User: The target is a glutathione peroxidase from Vairimorpha: MSDFYSLSALDTSKSLVDLSSYKDNLLIISNVASDCGLTKSNYTSFKLLIDEYYDKGLRILLFPCSQFLNQESGDIESIKKRVEEISPKLILFDKIDVMGSKQDPIFKYLRSNEPSGWFNFVKWNFMKWVVKDGKVLKRFGPTEIIKSEDISQYFSK

The starting minibinder is: QRRRILRDLKRAYGDHPEIFEFLLMLFLMAENNPDFELSEEDVEEMLDAFSKKYPNFKAGYSKFREEKGIDGQITAMQFVEYAAFVNQ

The predicted pose of the binder on its target:
Amino acid sequence: MSDFYSLSALDTSKSLVDLSSYKDNLLIISNVASDCGLTKSNYTSFKLLIDEYYDKGLRILLFPCSQFLNQESGDIESIKKRVEEISPKLILFDKIDVMGSKQDPIFKYLRSNEPSGWFNFVKWNFMKWVVKDGKVLKRFGPTEIIKSEDISQYFSK
Amino acid sequence: QRRRILRDLKRAYGDHPEIFEFLLMLFLMAENNPDFELSEEDVEEMLDAFSKKYPNFKAGYSKFREEKGIDGQITAMQFVEYAAFVNQ
């Protein structure tokens, strides 16, 4: 089993969720914010993707992060309500750090294991990583919107 | 002080947008949280990555730490100050 699946995160109820529970899924993982100029476009993409691919095995894991100009300052219940209004199929976790000495191990894994790039630090809100079988397949920057054709290949046999 | 750091970063790193934008982001984060510390692993990765574009970037780091009396983890603001200083 990949080191990725040994990682865990707290959900919005402070319950520990092992990433091994997603071992059979294609994952999109993103650090998100509610008050960012990129919020609407990214969440619109997430809704379209999860509507199309949830039943085919897509799971979208969202991690609130306030480190980029404190644009996720609201409490977790407010964030959860907004995300659920977009789609109840989106999976929201507790707030985390993605930079510095307290950076979340999941995000350290994502940035350290992407297939390319000489400069793989988390740069802003709405970085996105596509993960399958514990392997980071691709990284999307804040303004790069994931479209169906970017991931459709991973659901074909 | 703030304006000087931003001017020095743009002058030194403006030709490499990924580096400049990252340092600008780090500076803004550090202003918002002055006690924000970088992990030793992140610093080593940044030194190595920046040295691929700026070969002398890593060489001054140990002296900078000594001069500033940094025994533990460097703050994000201190790292930004180092980046602005080393390519003067």

Where do they meet?

Expert: The binder's second and third helices and their connecting loop cover mostly target loops: Q67 to N70, M99 to Q103, and an aromatic stretch including W118, F119, F121 and W124. Target K108 and R111 add positive charge from a helix. Every structure and binding effect described here is computed, not measured.

User: What happens with binder swaps F to M at position 22 and F to R at position 50?

Expert: Predicted binding is essentially unchanged, so the starting design stays. M22 still meets target F119 and F121 but loses M99, while R50 leaves F119. New contacts with target W124 and L69 may compensate.

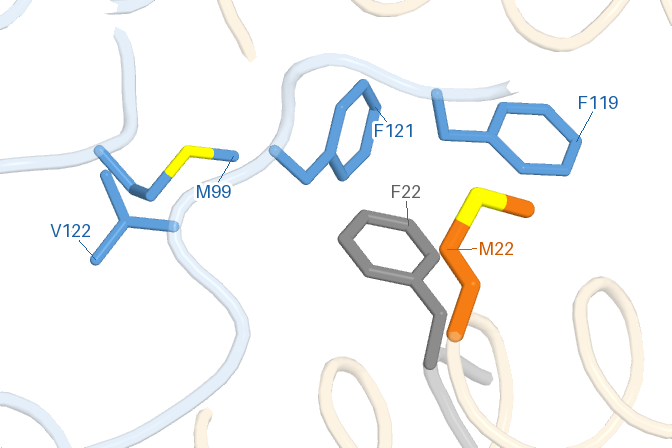
F to M at position 22 near target M99, F119 and F121, with the old side chain gray, the new orange and target residues blue. In every panel, a dashed line is a polar contact in that particular model; the text goes by what most predictions agree on, which may be fewer bonds.

User: And E to K at position 37 with S to A at position 39?

Expert: The pair is expected to neither help nor hurt, and is set aside. Binder position 37 loses its backbone hydrogen bond to target S101, while 39 only grazes that loop either way.

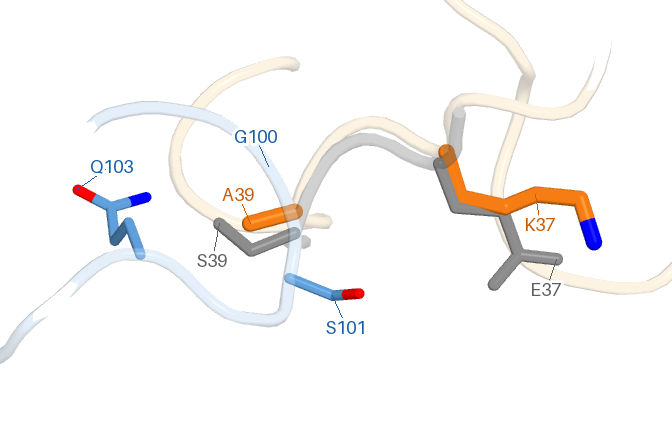
The swaps at 37 and 39 beside target G100, S101 and Q103.

User: What about F to H at position 22 with E to Q at position 37?

Expert: This variant underperforms in silico and has no reliable placement. Polar histidine may suit target M99, F119 and F121 less than phenylalanine does, but either swap could be responsible.

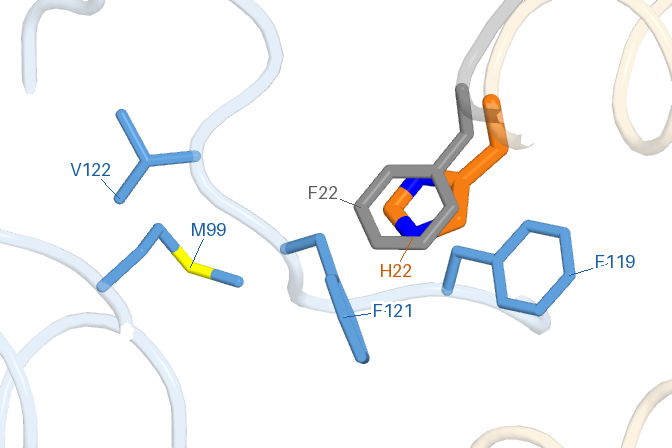
F to H at position 22 near target M99, F119 and F121.

User: E to K at position 41?

Expert: That is predicted to diminish binding. Binder E41 forms a salt bridge with target K108, which lysine would plausibly repel, though the new arrangement is uncertain.

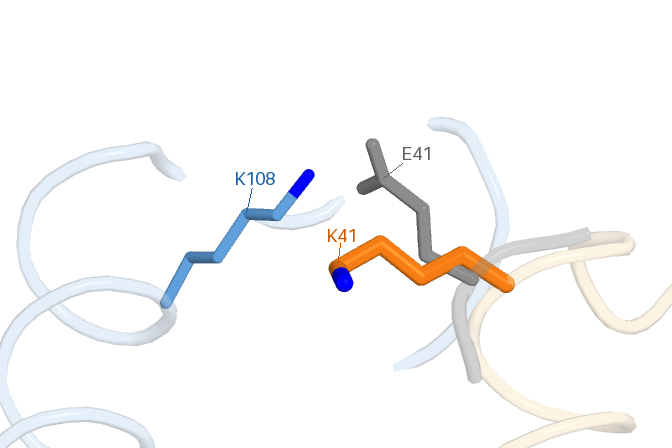
E to K at position 41 beside target K108.

User: L to F at position 26 with D to M at position 42?

Expert: These are expected to hurt, and the complex is poorly defined. Binder L26 only brushes target M99, whereas D42 hydrogen-bonds to target Q103 and pairs with R111. Methionine cannot replace that charge, a possible but unisolated cause.

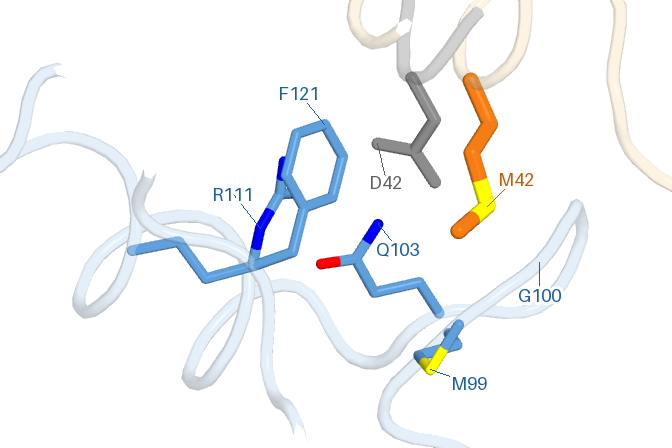
D to M at position 42 near target Q103, R111 and F121.

User: L to E at position 28 with E to A at position 45?

Expert: Together they are predicted to destabilize the complex, leaving its geometry unclear. Alanine gives up binder E45's salt bridge to target R111 and its contact with F121, while E28 puts charge near hydrophobic target L69. Either could matter.

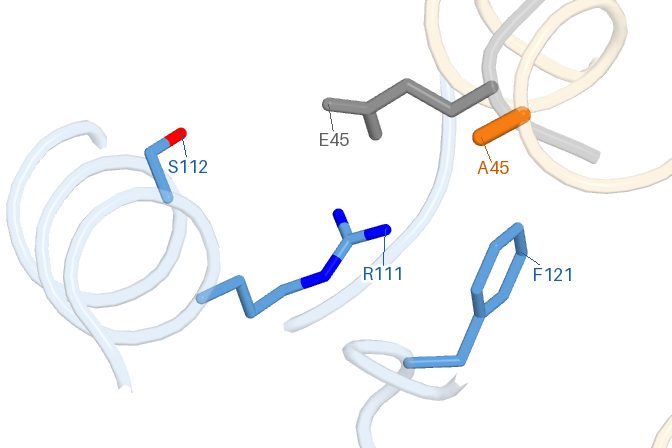
E to A at position 45 near target R111 and F121.

User: N to Q at position 32 with E to D at position 37?

Expert: This pair is predicted to boost binding and becomes the best design so far. Binder Q32 lightly touches target Q67 and L69 as well as N70, D37 keeps the backbone bond to S101, and binder D42 gains a salt bridge with K108. Neither swap can be credited alone.

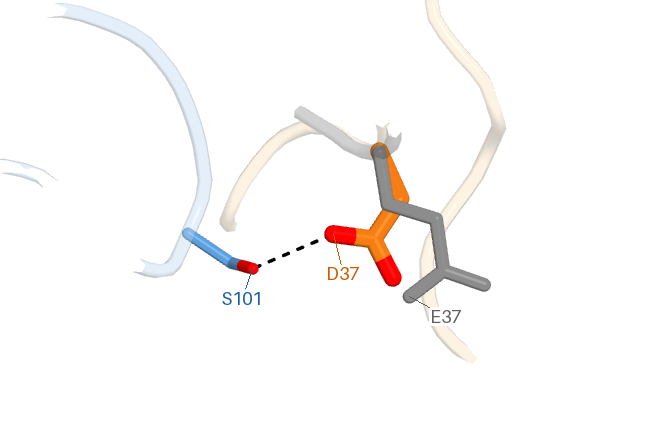
E to D at position 37 beside target S101.

User: Then D to Q at position 37?

Expert: Affinity is expected to fall, so D37 stays. The backbone bond to target S101 survives, and the contacts don't explain the loss.

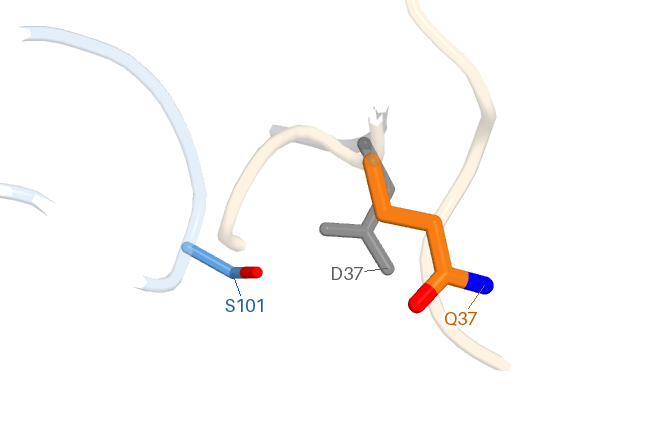
D to Q at position 37 beside target S101.

User: E to D at position 18 with M to R at position 25?

Expert: The variant underperforms badly in silico, with no dependable placement. Binder E18 is peripheral, but M25 rests against target F68. Forcing a charge against that ring may be costly, although the swaps aren't separated.

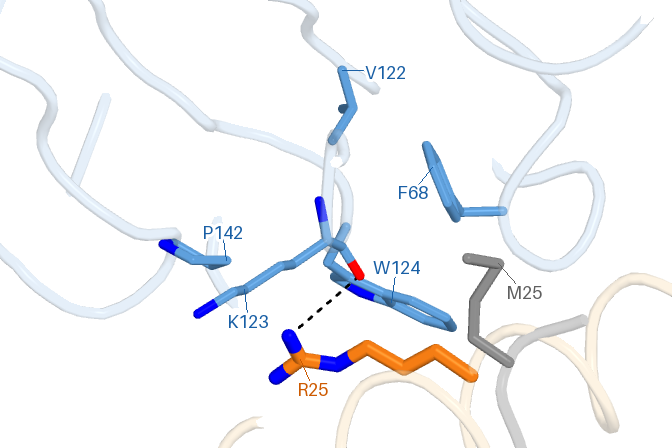
M to R at position 25 near target F68, K123 and W124.

User: H to N at position 16 with D to K at position 37?

Expert: They are expected to reduce affinity, and the fit becomes uncertain. Binder H16 has no lasting target contact, while D37 bonds to target S101. That suggests position 37, yet lysine there is tolerated in the earlier pairing, so the cause stays open.

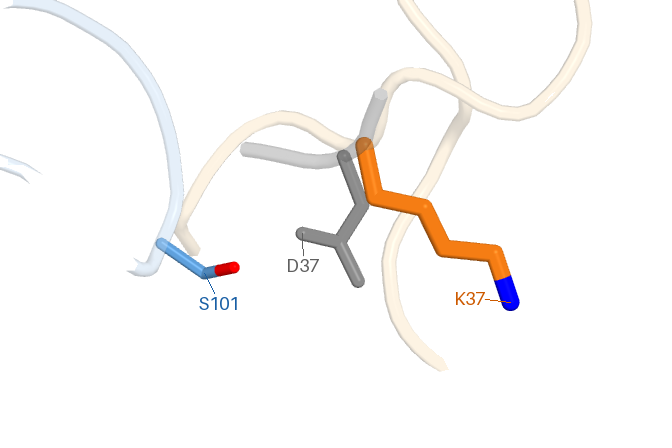
D to K at position 37 beside target S101.

User: M to S at position 29 with Q to W at position 32?

Expert: Binding is predicted to diminish. Binder W32 lies against target L69 and N70, but S29 trades methionine's contacts with Q67, F68 and M99 for a hydrogen bond to Q67's backbone. The backbone pairing with target S101 also goes. These losses may outweigh the gains.

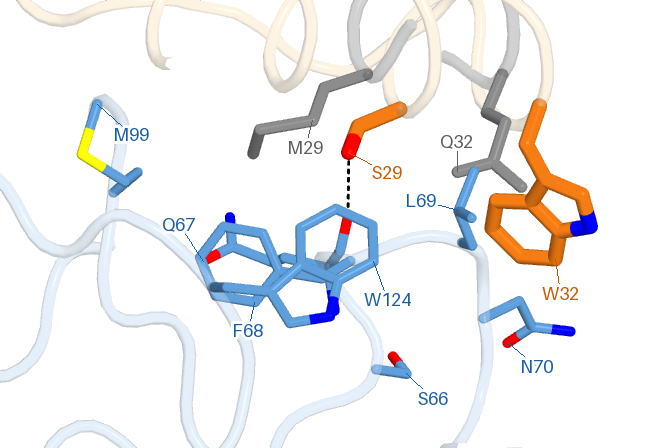
The swaps at 29 and 32 near target Q67, F68, L69, N70 and M99.

User: F to M at position 36?

Expert: This swap is predicted to stabilize the complex and is carried forward. Binder M36 covers target M99 and G100 as phenylalanine does, and binder L26 now meets M99 too. A flexible side chain perhaps lets the surfaces settle closer.

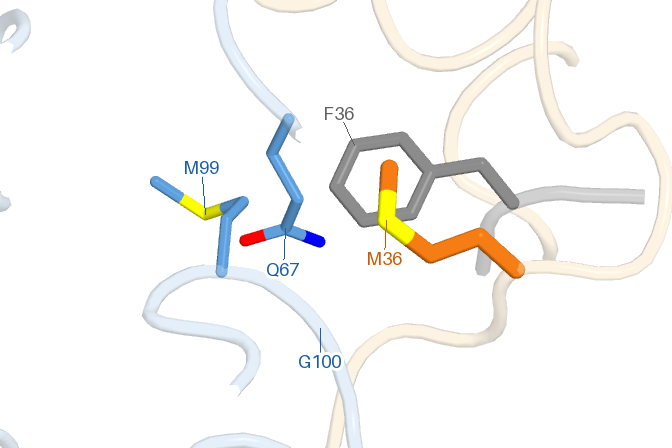
F to M at position 36 near target M99 and G100.

User: L to F at position 38 with E to Y at position 45?

Expert: The pair outperforms the best design so far in silico, and both are kept. Binder F38 sits against target M99, G100 and F121, where leucine makes only glancing contact with the loop. Y45 gives up the R111 salt bridge but lies along target F119, N120 and F121, hydrogen-bonding to N120's backbone. Both rings plausibly bury more hydrophobic surface.

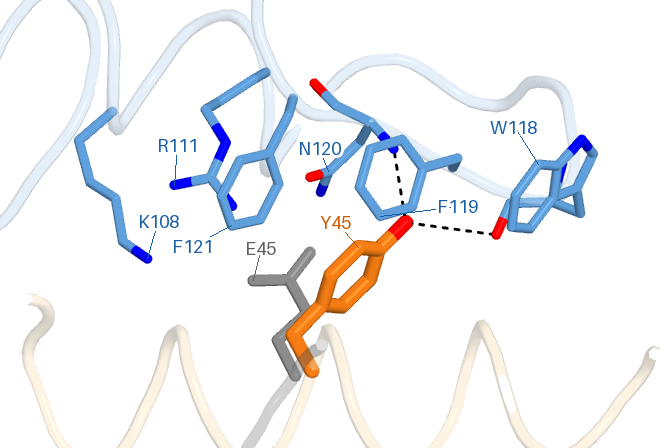
E to Y at position 45 near target R111, F119, N120 and F121.

User: D to T at position 37 with Y to T at position 45?

Expert: These are expected to hurt severely. Binder T37 still hydrogen-bonds to target S101, but T45 retains only F121, losing F119 and N120. Binder F38 also leaves F121, and D42 loses K108. The missing tyrosine is the likelier cause.

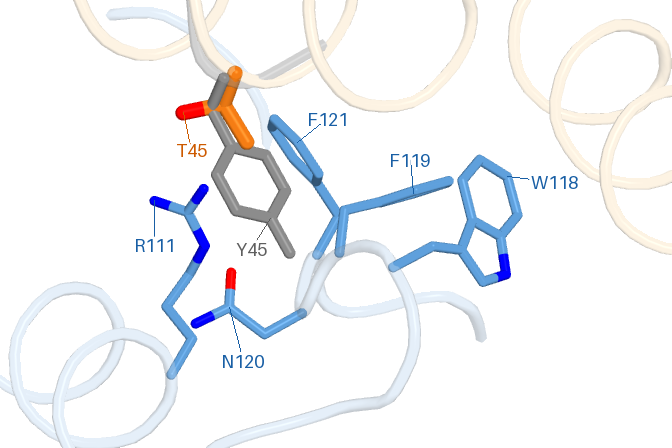
Y to T at position 45 near target F119, N120 and F121.

User: F to A at position 50?

Expert: A drop in affinity is expected. Binder F50 contacts target W118 and F119, while alanine scarcely reaches F119. Side-chain bulk may matter, since large arginine is tolerated in the earlier pairing.

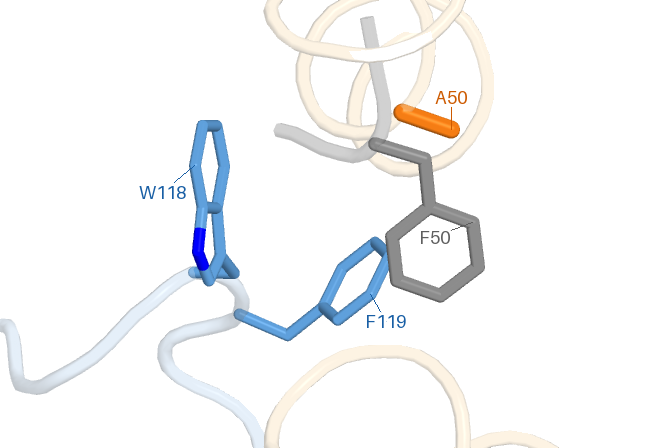
F to A at position 50 near target W118 and F119.

User: Y to E at position 45 with A to I at position 49?

Expert: This combination underperforms in silico. Binder E45 regains the salt bridge to target R111 and I49 adds F121, but position 45 loses F119, and binder F38 and D42 lose F121. The salt bridge seems a poor trade for the ring, though isoleucine might also crowd its neighbors.

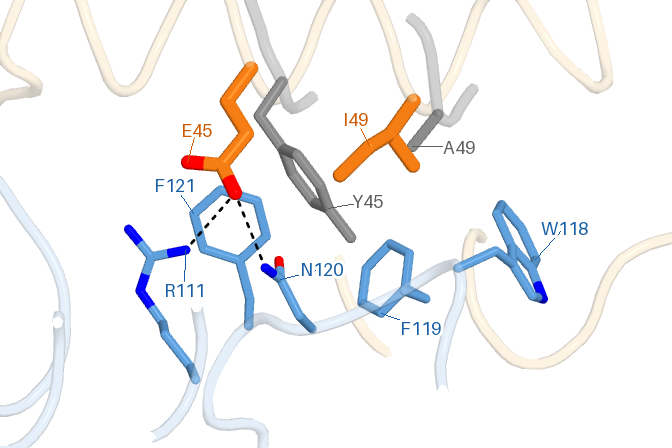
The swaps at 45 and 49 near target R111, W118, F119 and F121.

User: Q to E at position 32?

Expert: Predicted affinity holds about level, and Q32 stays. Only a faint contact with target N70 disappears, suggesting this edge contributes little.

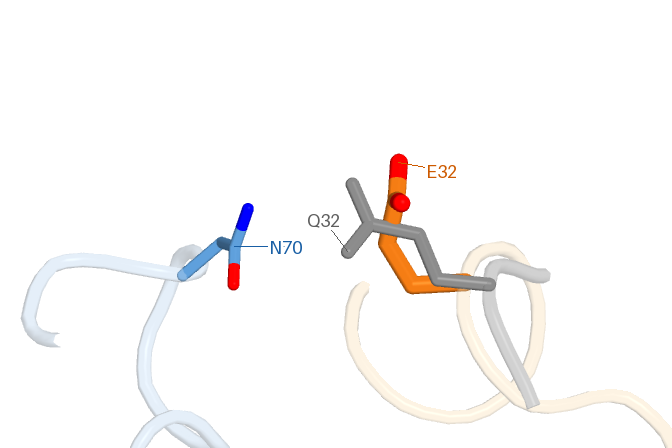
Q to E at position 32 beside target N70.

User: L to W at position 28?

Expert: In silico it performs about the same, so L28 stays. Either side chain leans on target L69, and the larger ring finds no new partner.

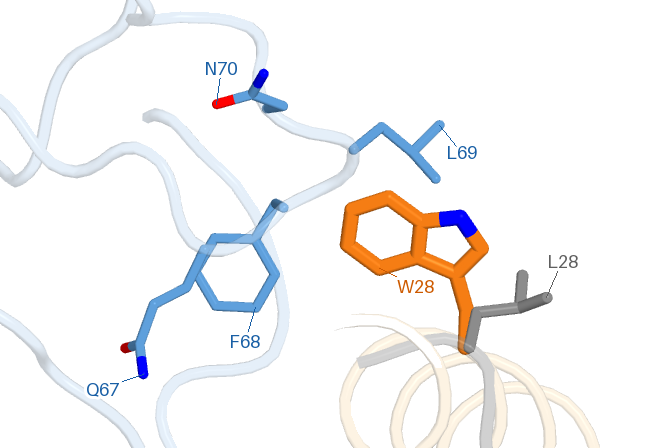
L to W at position 28 near target L69.

User: Which design is best overall?

Expert: The one carrying Q32, M36, D37, F38 and Y45, which far outperforms the start in silico and has a confidently modelled interface. Its sequence is: QRRRILRDLKRAYGDHPEIFEFLLMLFLMAEQNPDMDFSEEDVEYMLDAFSKKYPNFKAGYSKFREEKGIDGQITAMQFVEYAAFVNQ

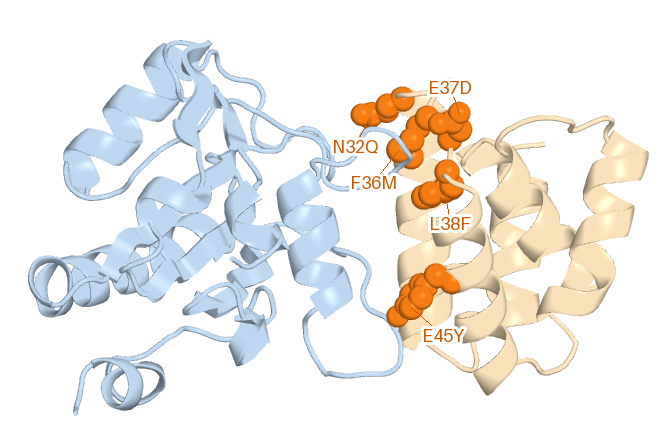
The final complex, with the target pale blue, the binder pale orange and side chains differing from the start as orange spheres.

User: What does this target want from a binder?

Expert: The predictions favor broad hydrophobic cover. Binder F22, F38, Y45, M46, A49 and F50 engage the target's aromatic stretch from W118 to F121, with tyrosine adding a backbone hydrogen bond. Methionines at binder positions 25, 29 and 36 cover target F68 and M99.

Around that, they favor aspartate at binder position 37 against target S101, and acids at 41 and 42 facing target K108 and R111. Binder positions 28 and 32 tolerate some change.

They disfavor lysine at 41, glutamine in place of D37, and alanine at 50. With less certainty, because those swaps come in pairs, they also disfavor small residues at 29 and 45, arginine at 25, histidine at 22 and losing the acid at 42.